# Shaping a minibinder for an LprI family protein

How can a small helical protein grip a surface where oily side chains lie among acidic and polar ones? Covering nonpolar groups is generally favorable, but taking water away from a charge has a cost. This site on a lysozyme inhibitor LprI family protein from Methylophaga presents both kinds of chemistry.

All structures here are computer models, and every effect on binding is predicted from them, not measured.

Target sequence: MRKTVLVMMGMGLISSIAHAESETHPCQSASDEKSMYDCLQQELKQAETKLSDVYDRLETRYKEDASELMDNPSQADYLAKAQDAWHQYRQTSCDFETYESRTGTGFGSIYTACLLEKTQQRTNYLQWFVDNP

Starting binder, 76 residues: MNLQRTPEGIALIEFLLREAREQAAARPDPDARRRALDALDRLEAVLLDPASDDDSRRRAHRGLYRFLAGRDDEED

Computed backbone of the complex, before any changes:
Amino acid sequence: MRKTVLVMMGMGLISSIAHAESETHPCQSASDEKSMYDCLQQELKQAETKLSDVYDRLETRYKEDASELMDNPSQADYLAKAQDAWHQYRQTSCDFETYESRTGTGFGSIYTACLLEKTQQRTNYLQWFVDNP
Amino acid sequence: MNLQRTPEGIALIEFLLREAREQAAARPDPDARRRALDALDRLEAVLLDPASDDDSRRRAHRGLYRFLAGRDDEED
Repeated sequence: MRKTVLVMMGMGLISSIAHAESETHPCQSASDEKSMYDCLQQELKQAETKLSDVYDRLETRYKEDASELMDNPSQADYLAKAQDAWHQYRQTSCDFETYESRTGTGFGSIYTACLLEKTQQRTNYLQWFVDNP
Repeated sequence: MNLQRTPEGIALIEFLLREAREQAAARPDPDARRRALDALDRLEAVLLDPASDDDSRRRAHRGLYRFLAGRDDEED
């Protein structure tokens, strides 16, 4: 009978994390196309700011490394090239992925959500390098 | 099509399903209306199930996008 208590303590941690996520779904209150689009655009701007912050932290680190190592091209140079290619990838990939929705209801929101998801994925990818020098 | 499991993606999916059901319910032909609502039920079952696999979710997203673009009859 008391073994259930140990399982519940482990589930308590999971419940706390899940509880916070289930109560904070962005854009859940949007009830029409304009409000959904505007909410997703705001989330995209926030995600782009976060990406810019993570990129700038890596760029600064790799430029400092390049100055010390006297590398040319440096890892900062390759990061810049990768970011430029990623910007082009985001746009062209979302053009491709949302093609069949382009004439339908909600296209602006669908396209914005595509940009948002790719921006979040890129941020998570670069964040790993920030966290693992 | 990577709008699978993020909070924003879930909110958008729920919104688009409501829009699609309104469009389906407005169809004057009873058989077309019933087929559309049945198709949307199948898409919803995948899209809102956290246990659905990525491939099934991508197919369901594509189906929902096609429905909203007026191309749901191409899959029937």

Each mutant is made from the current lead and compared with it, beginning with the starting binder.

## 1. R71M

Binder loop residue Arg71 only grazes target Glu100. With methionine, predicted binding is about the same, and the change is not kept. Met71 rests against Glu100, but a nonpolar side chain probably gains little beside a carboxylate.

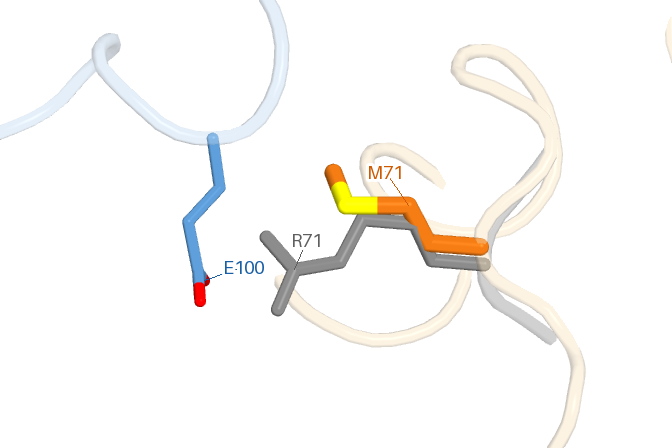
R71M near target Glu100, with the old side chain gray, the new one orange and target residues blue. Dashes in these pictures mark polar contacts in a single prediction; the text counts only contacts that most of the models share.

## 2. I10Q

Ile10, in the binder's first helix, has no lasting target contact. Predicted binding is essentially unchanged, so isoleucine stays. The pose shifts, but Gln10 also finds no partner, which may explain the indifference.

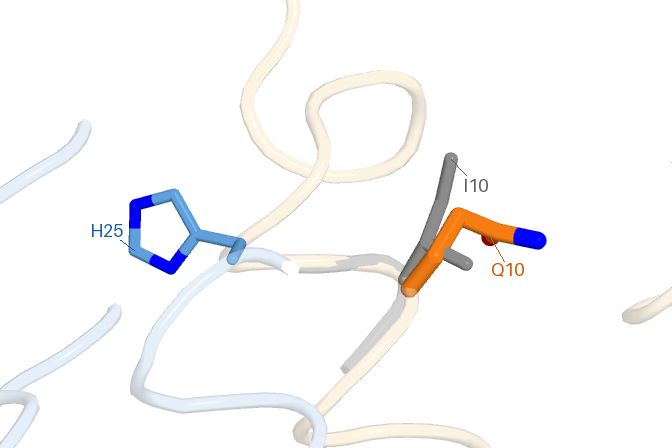
I10Q, shown with target His25.

## 3. L3N

Binder loop residue Leu3 brushes target Glu117. The mutant is predicted to bind about equally well and is set aside. Asn3 lies against Glu117 and hydrogen-bonds to it through the backbone, perhaps only replacing bonds to water.

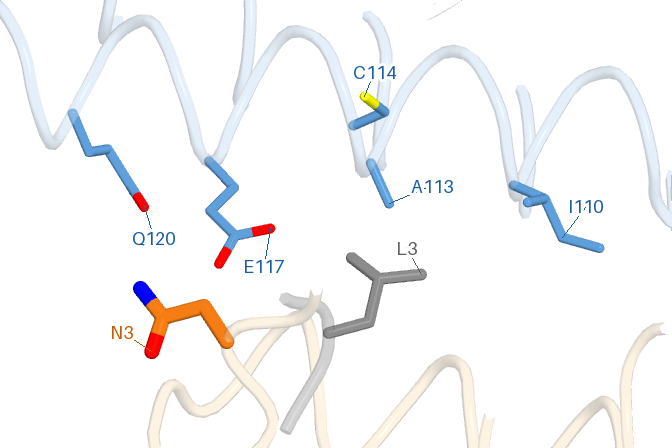
L3N with target Ala113, Cys114 and Glu117.

## 4. L16R

Leu16, in binder helix 1, sits against target Ile110. Arginine makes predicted binding weaker, so leucine remains. The mutant has no reliable pose; a charge probably suits this nonpolar neighbor poorly.

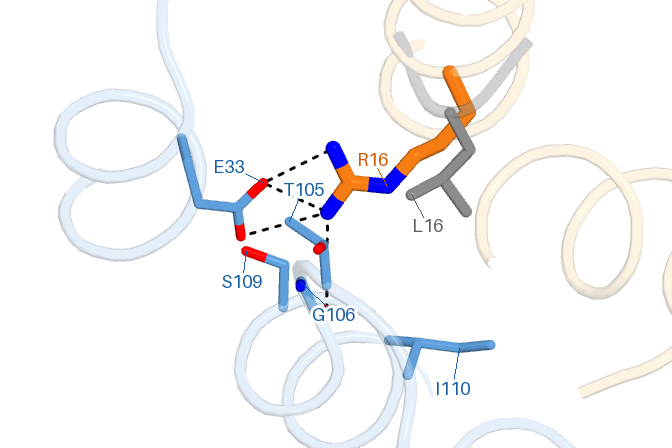
L16R with target Glu33, Ser109 and Ile110.

## 5. Y65L

In binder helix 3, Tyr65 touches target Ser101 and Ile110. Leucine leaves predicted binding much as it was and is not adopted. In a shifted pose, Leu65 retains only Ile110, and binder Leu68 loses its backbone hydrogen bond with target Thr105. New packing may compensate: binder Leu3 meets target Leu116 and Glu117, and binder Arg71 meets target Glu100.

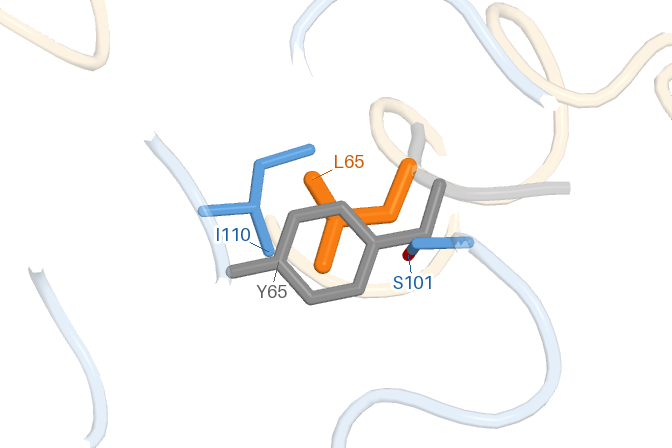
Y65L with target Ser101 and Ile110.

## 6. M1F and L16Q

The binder's terminal Met1 skims target Glu97, while its Leu16 contacts target Ile110. The double mutant is predicted to bind worse and is dropped. It cannot be placed with confidence. Losing Leu16 is a plausible cause, given L16R, but neither change is tested alone.

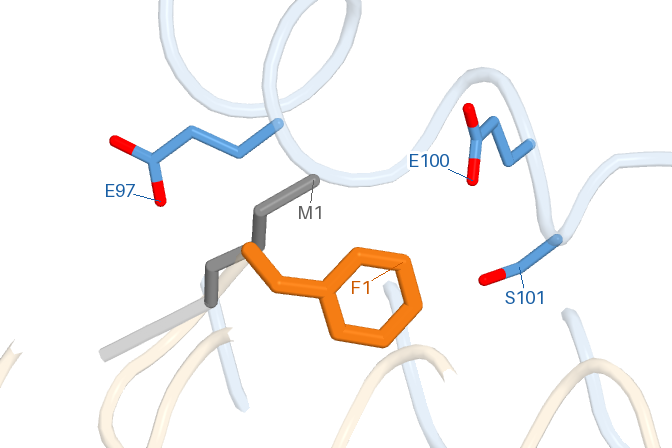
M1F with target Glu97, Glu100 and Ser101.

## 7. H61W

His61, in binder helix 3, makes no consistent target contact. Predicted binding is stronger with tryptophan, and this mutant becomes the current lead. Trp61 has no steady partner either, so direct contacts do not explain the gain. The pose shifts, and the larger ring may alter how the binder's helices settle.

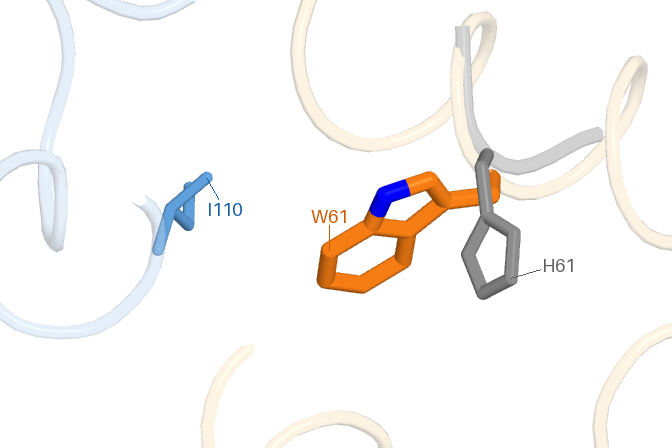
H61W, shown with target Ile110.

## 8. L12Q

Leu12, in binder helix 1, nestles among target Met36, Leu40 and Ser109. The mutant is predicted to bind far worse and is discarded. No dependable pose emerges. Glutamine is similar in size, but its amide would probably lack hydrogen-bond partners in this largely oily patch.

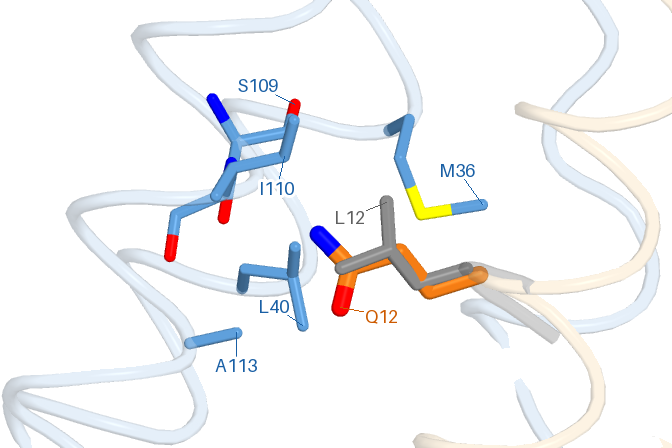
L12Q laid onto the earlier design's pose, with target Met36, Leu40 and Ser109.

## 9. F15A

One helical turn along, binder Phe15 covers target Asp32, Glu33 and Met36. With alanine, predicted binding is far weaker, so the ring stays. The mutant's placement is uncertain, but a methyl group presumably cannot replace broad packing against methionine and the carbon portions of the acidic residues.

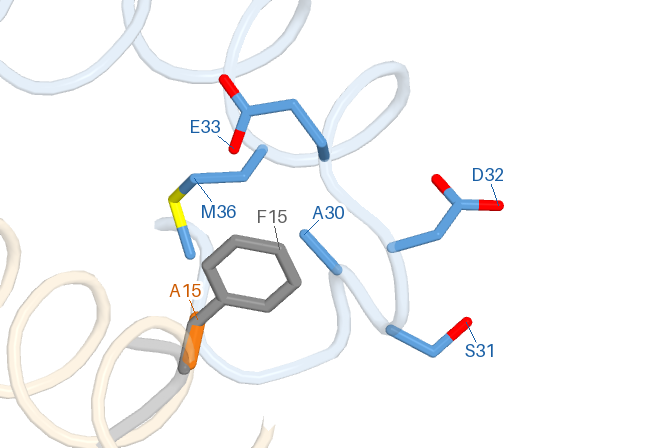
F15A with target Asp32, Glu33 and Met36.

## 10. Q4N and R66H

Binder loop residue Gln4 has no stable target contact, while Arg66 in helix 3 leans on target Glu100 and forms a salt bridge with it. This mutant is predicted to bind better, and both changes join the current lead.

Asn4 remains unengaged, His66 hydrogen-bonds to Glu100, and binder Leu68 gains packing against target Thr105. A shorter partner for Glu100 may let this region sit closer, though neither change can be credited alone.

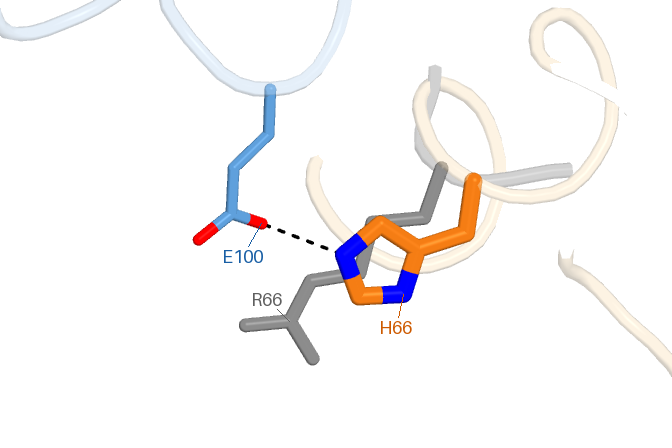
R66H beside target Glu100.

## 11. N4D

The binder's new Asn4 has no regular partner on the target. Aspartate gives weaker predicted binding and is not kept. Asp4 makes no steady contact either, and binder Glu8 loses a hydrogen bond to target Gln120. Added negative charge may be unwelcome near an acidic surface, even without direct contact.

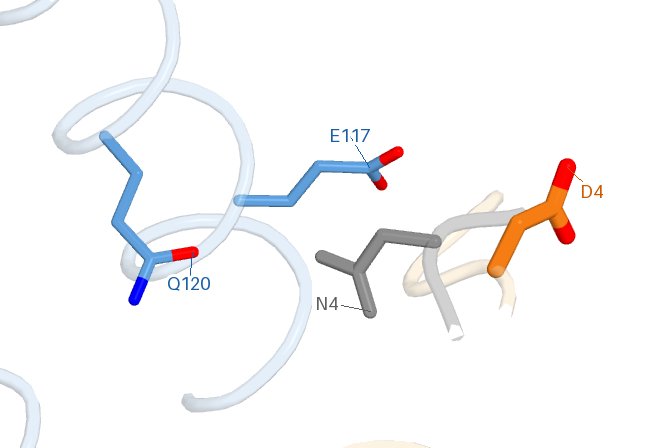
N4D with target Glu117 and Gln120.

## 12. L12Y

Binder Leu12 still contacts target Met36, Leu40 and Ser109. Predicted binding is far weaker with tyrosine, and leucine is retained. Modelling yields no trustworthy pose. Together with L12Q, this suggests that the patch needs a side chain both nonpolar and moderate in size.

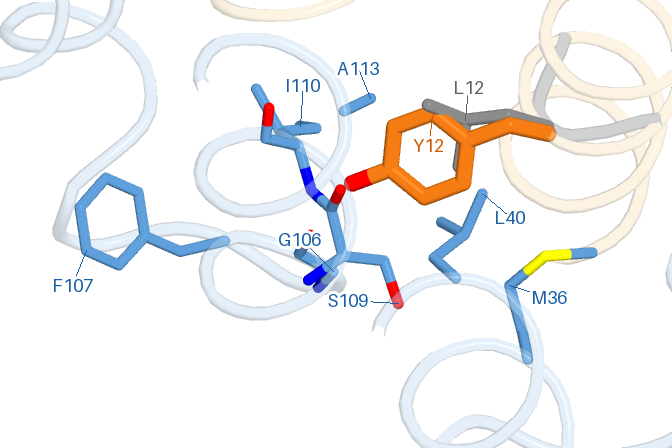
L12Y laid onto the earlier design's pose, with target Met36, Leu40 and Ser109.

## 13. N4K and A69N

Binder Asn4 lacks a steady contact, and Ala69 in helix 3 lightly touches target Glu100, Thr103 and Gly104. The pair is predicted to bind far worse, so neither change survives.

Lys4 finds no partner, while Asn69 hydrogen-bonds to Thr103 and the backbones of Glu100 and Gly104. However, the pose shifts and binder Leu68 loses its backbone bond with target Thr105. The new bonds may come at the expense of overall fit, though the lysine could also be responsible.

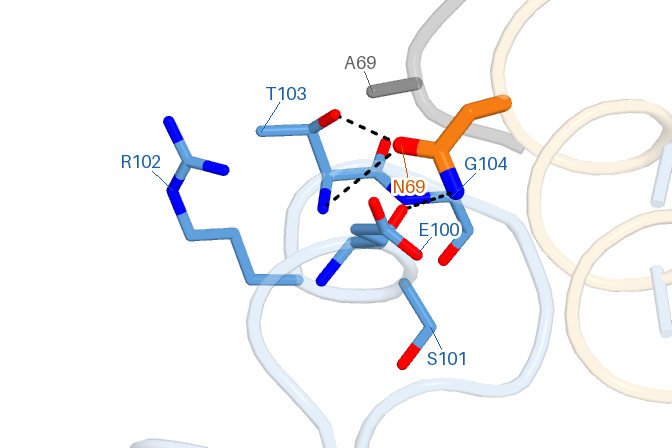
A69N with target Glu100, Thr103 and Gly104.

## 14. N2K

Asn2, in the binder's opening loop, just reaches target Glu117. The lysine mutant is predicted to bind worse, leaving the current lead in place. Lys2 makes a backbone hydrogen bond to Glu117 but no salt bridge, and binder Glu8 loses its bond to target Gln120. These contacts do not clearly explain the decline.

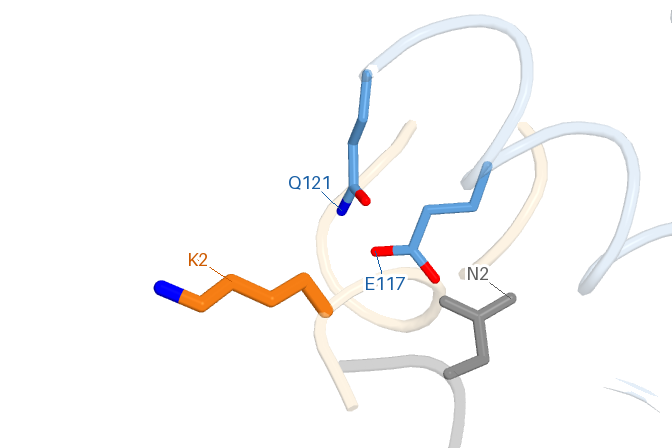
N2K with target Glu117 and Gln121, the old binder laid onto the new pose.

## 15. M1K

In the current lead, binder Met1 makes glancing contact with target Glu117. Lysine makes predicted binding far weaker and is rejected. Lys1 settles against target Glu97 in a shifted pose. Binder Glu8 meets target Pro26 and loses its bond to Gln120, while binder Leu12 parts from target Leu40. Disturbed packing around Leu12 may be the main cost.

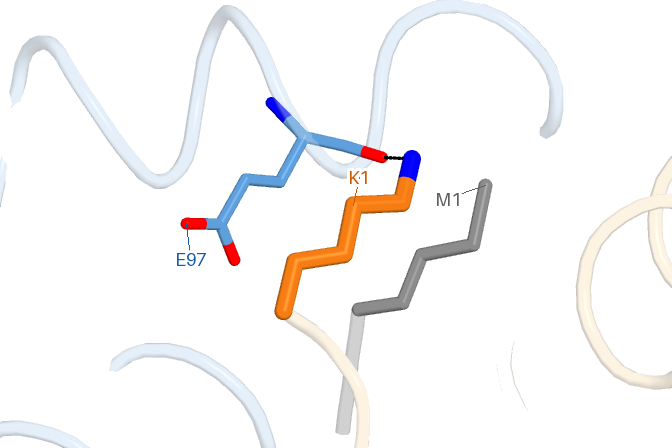
M1K with target Glu97, the old binder laid onto the new pose.

## 16. E8V

Glu8, in binder helix 1, touches target Leu116, hydrogen-bonds to Gln120 and lies near the like charge of Glu43. With valine, predicted binding is stronger, and the change is kept. Val8 packs against target His25 and Cys27, and binder Met1 now rests on target Glu117. Relief of repulsion and new packing probably outweigh the lost hydrogen bond.

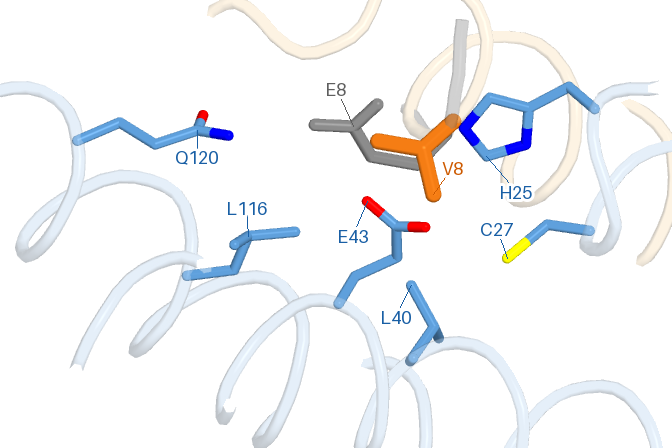
E8V with target His25, Cys27, Glu43 and Gln120.

## What this target wants from a binder

The best design combines Q4N, E8V, H61W and R66H. It is predicted to bind far better than the start, with a confidently modelled interface.

Final sequence: MNLNRTPVGIALIEFLLREAREQAAARPDPDARRRALDALDRLEAVLLDPASDDDSRRRAWRGLYHFLAGRDDEED

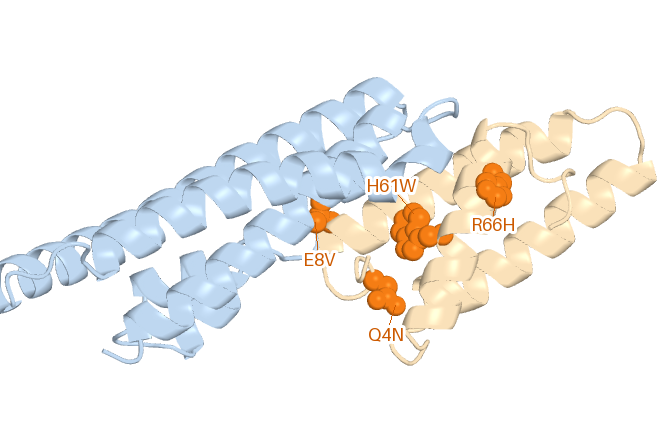
The final complex, with the target pale blue, the binder pale orange and side chains that differ from the start as orange spheres.

The predictions favor a nonpolar face on binder helix 1: compact Val8 against target His25 and Cys27, leucine at position 12 against Met36 and Leu40, a broad ring at 15 over Asp32, Glu33 and Met36, and leucine at 16 against Ile110.

Around this core, they favor well-placed polar contacts. In helix 3, binder Arg62 and His66 engage target Glu100, while binder Leu68 pairs its backbone with that of target Thr105. Binder position 65 accepts tyrosine or leucine, and tryptophan is preferred over histidine at 61 for reasons the contacts leave open.

The predictions argue against polar side chains at binder positions 12 and 16, extra bulk at 12, shrinking 15, and acids at 4 or 8. Nor do they reward simply adding positive charge to face this acidic target: every mutant with a new lysine in the opening loop is predicted to bind worse.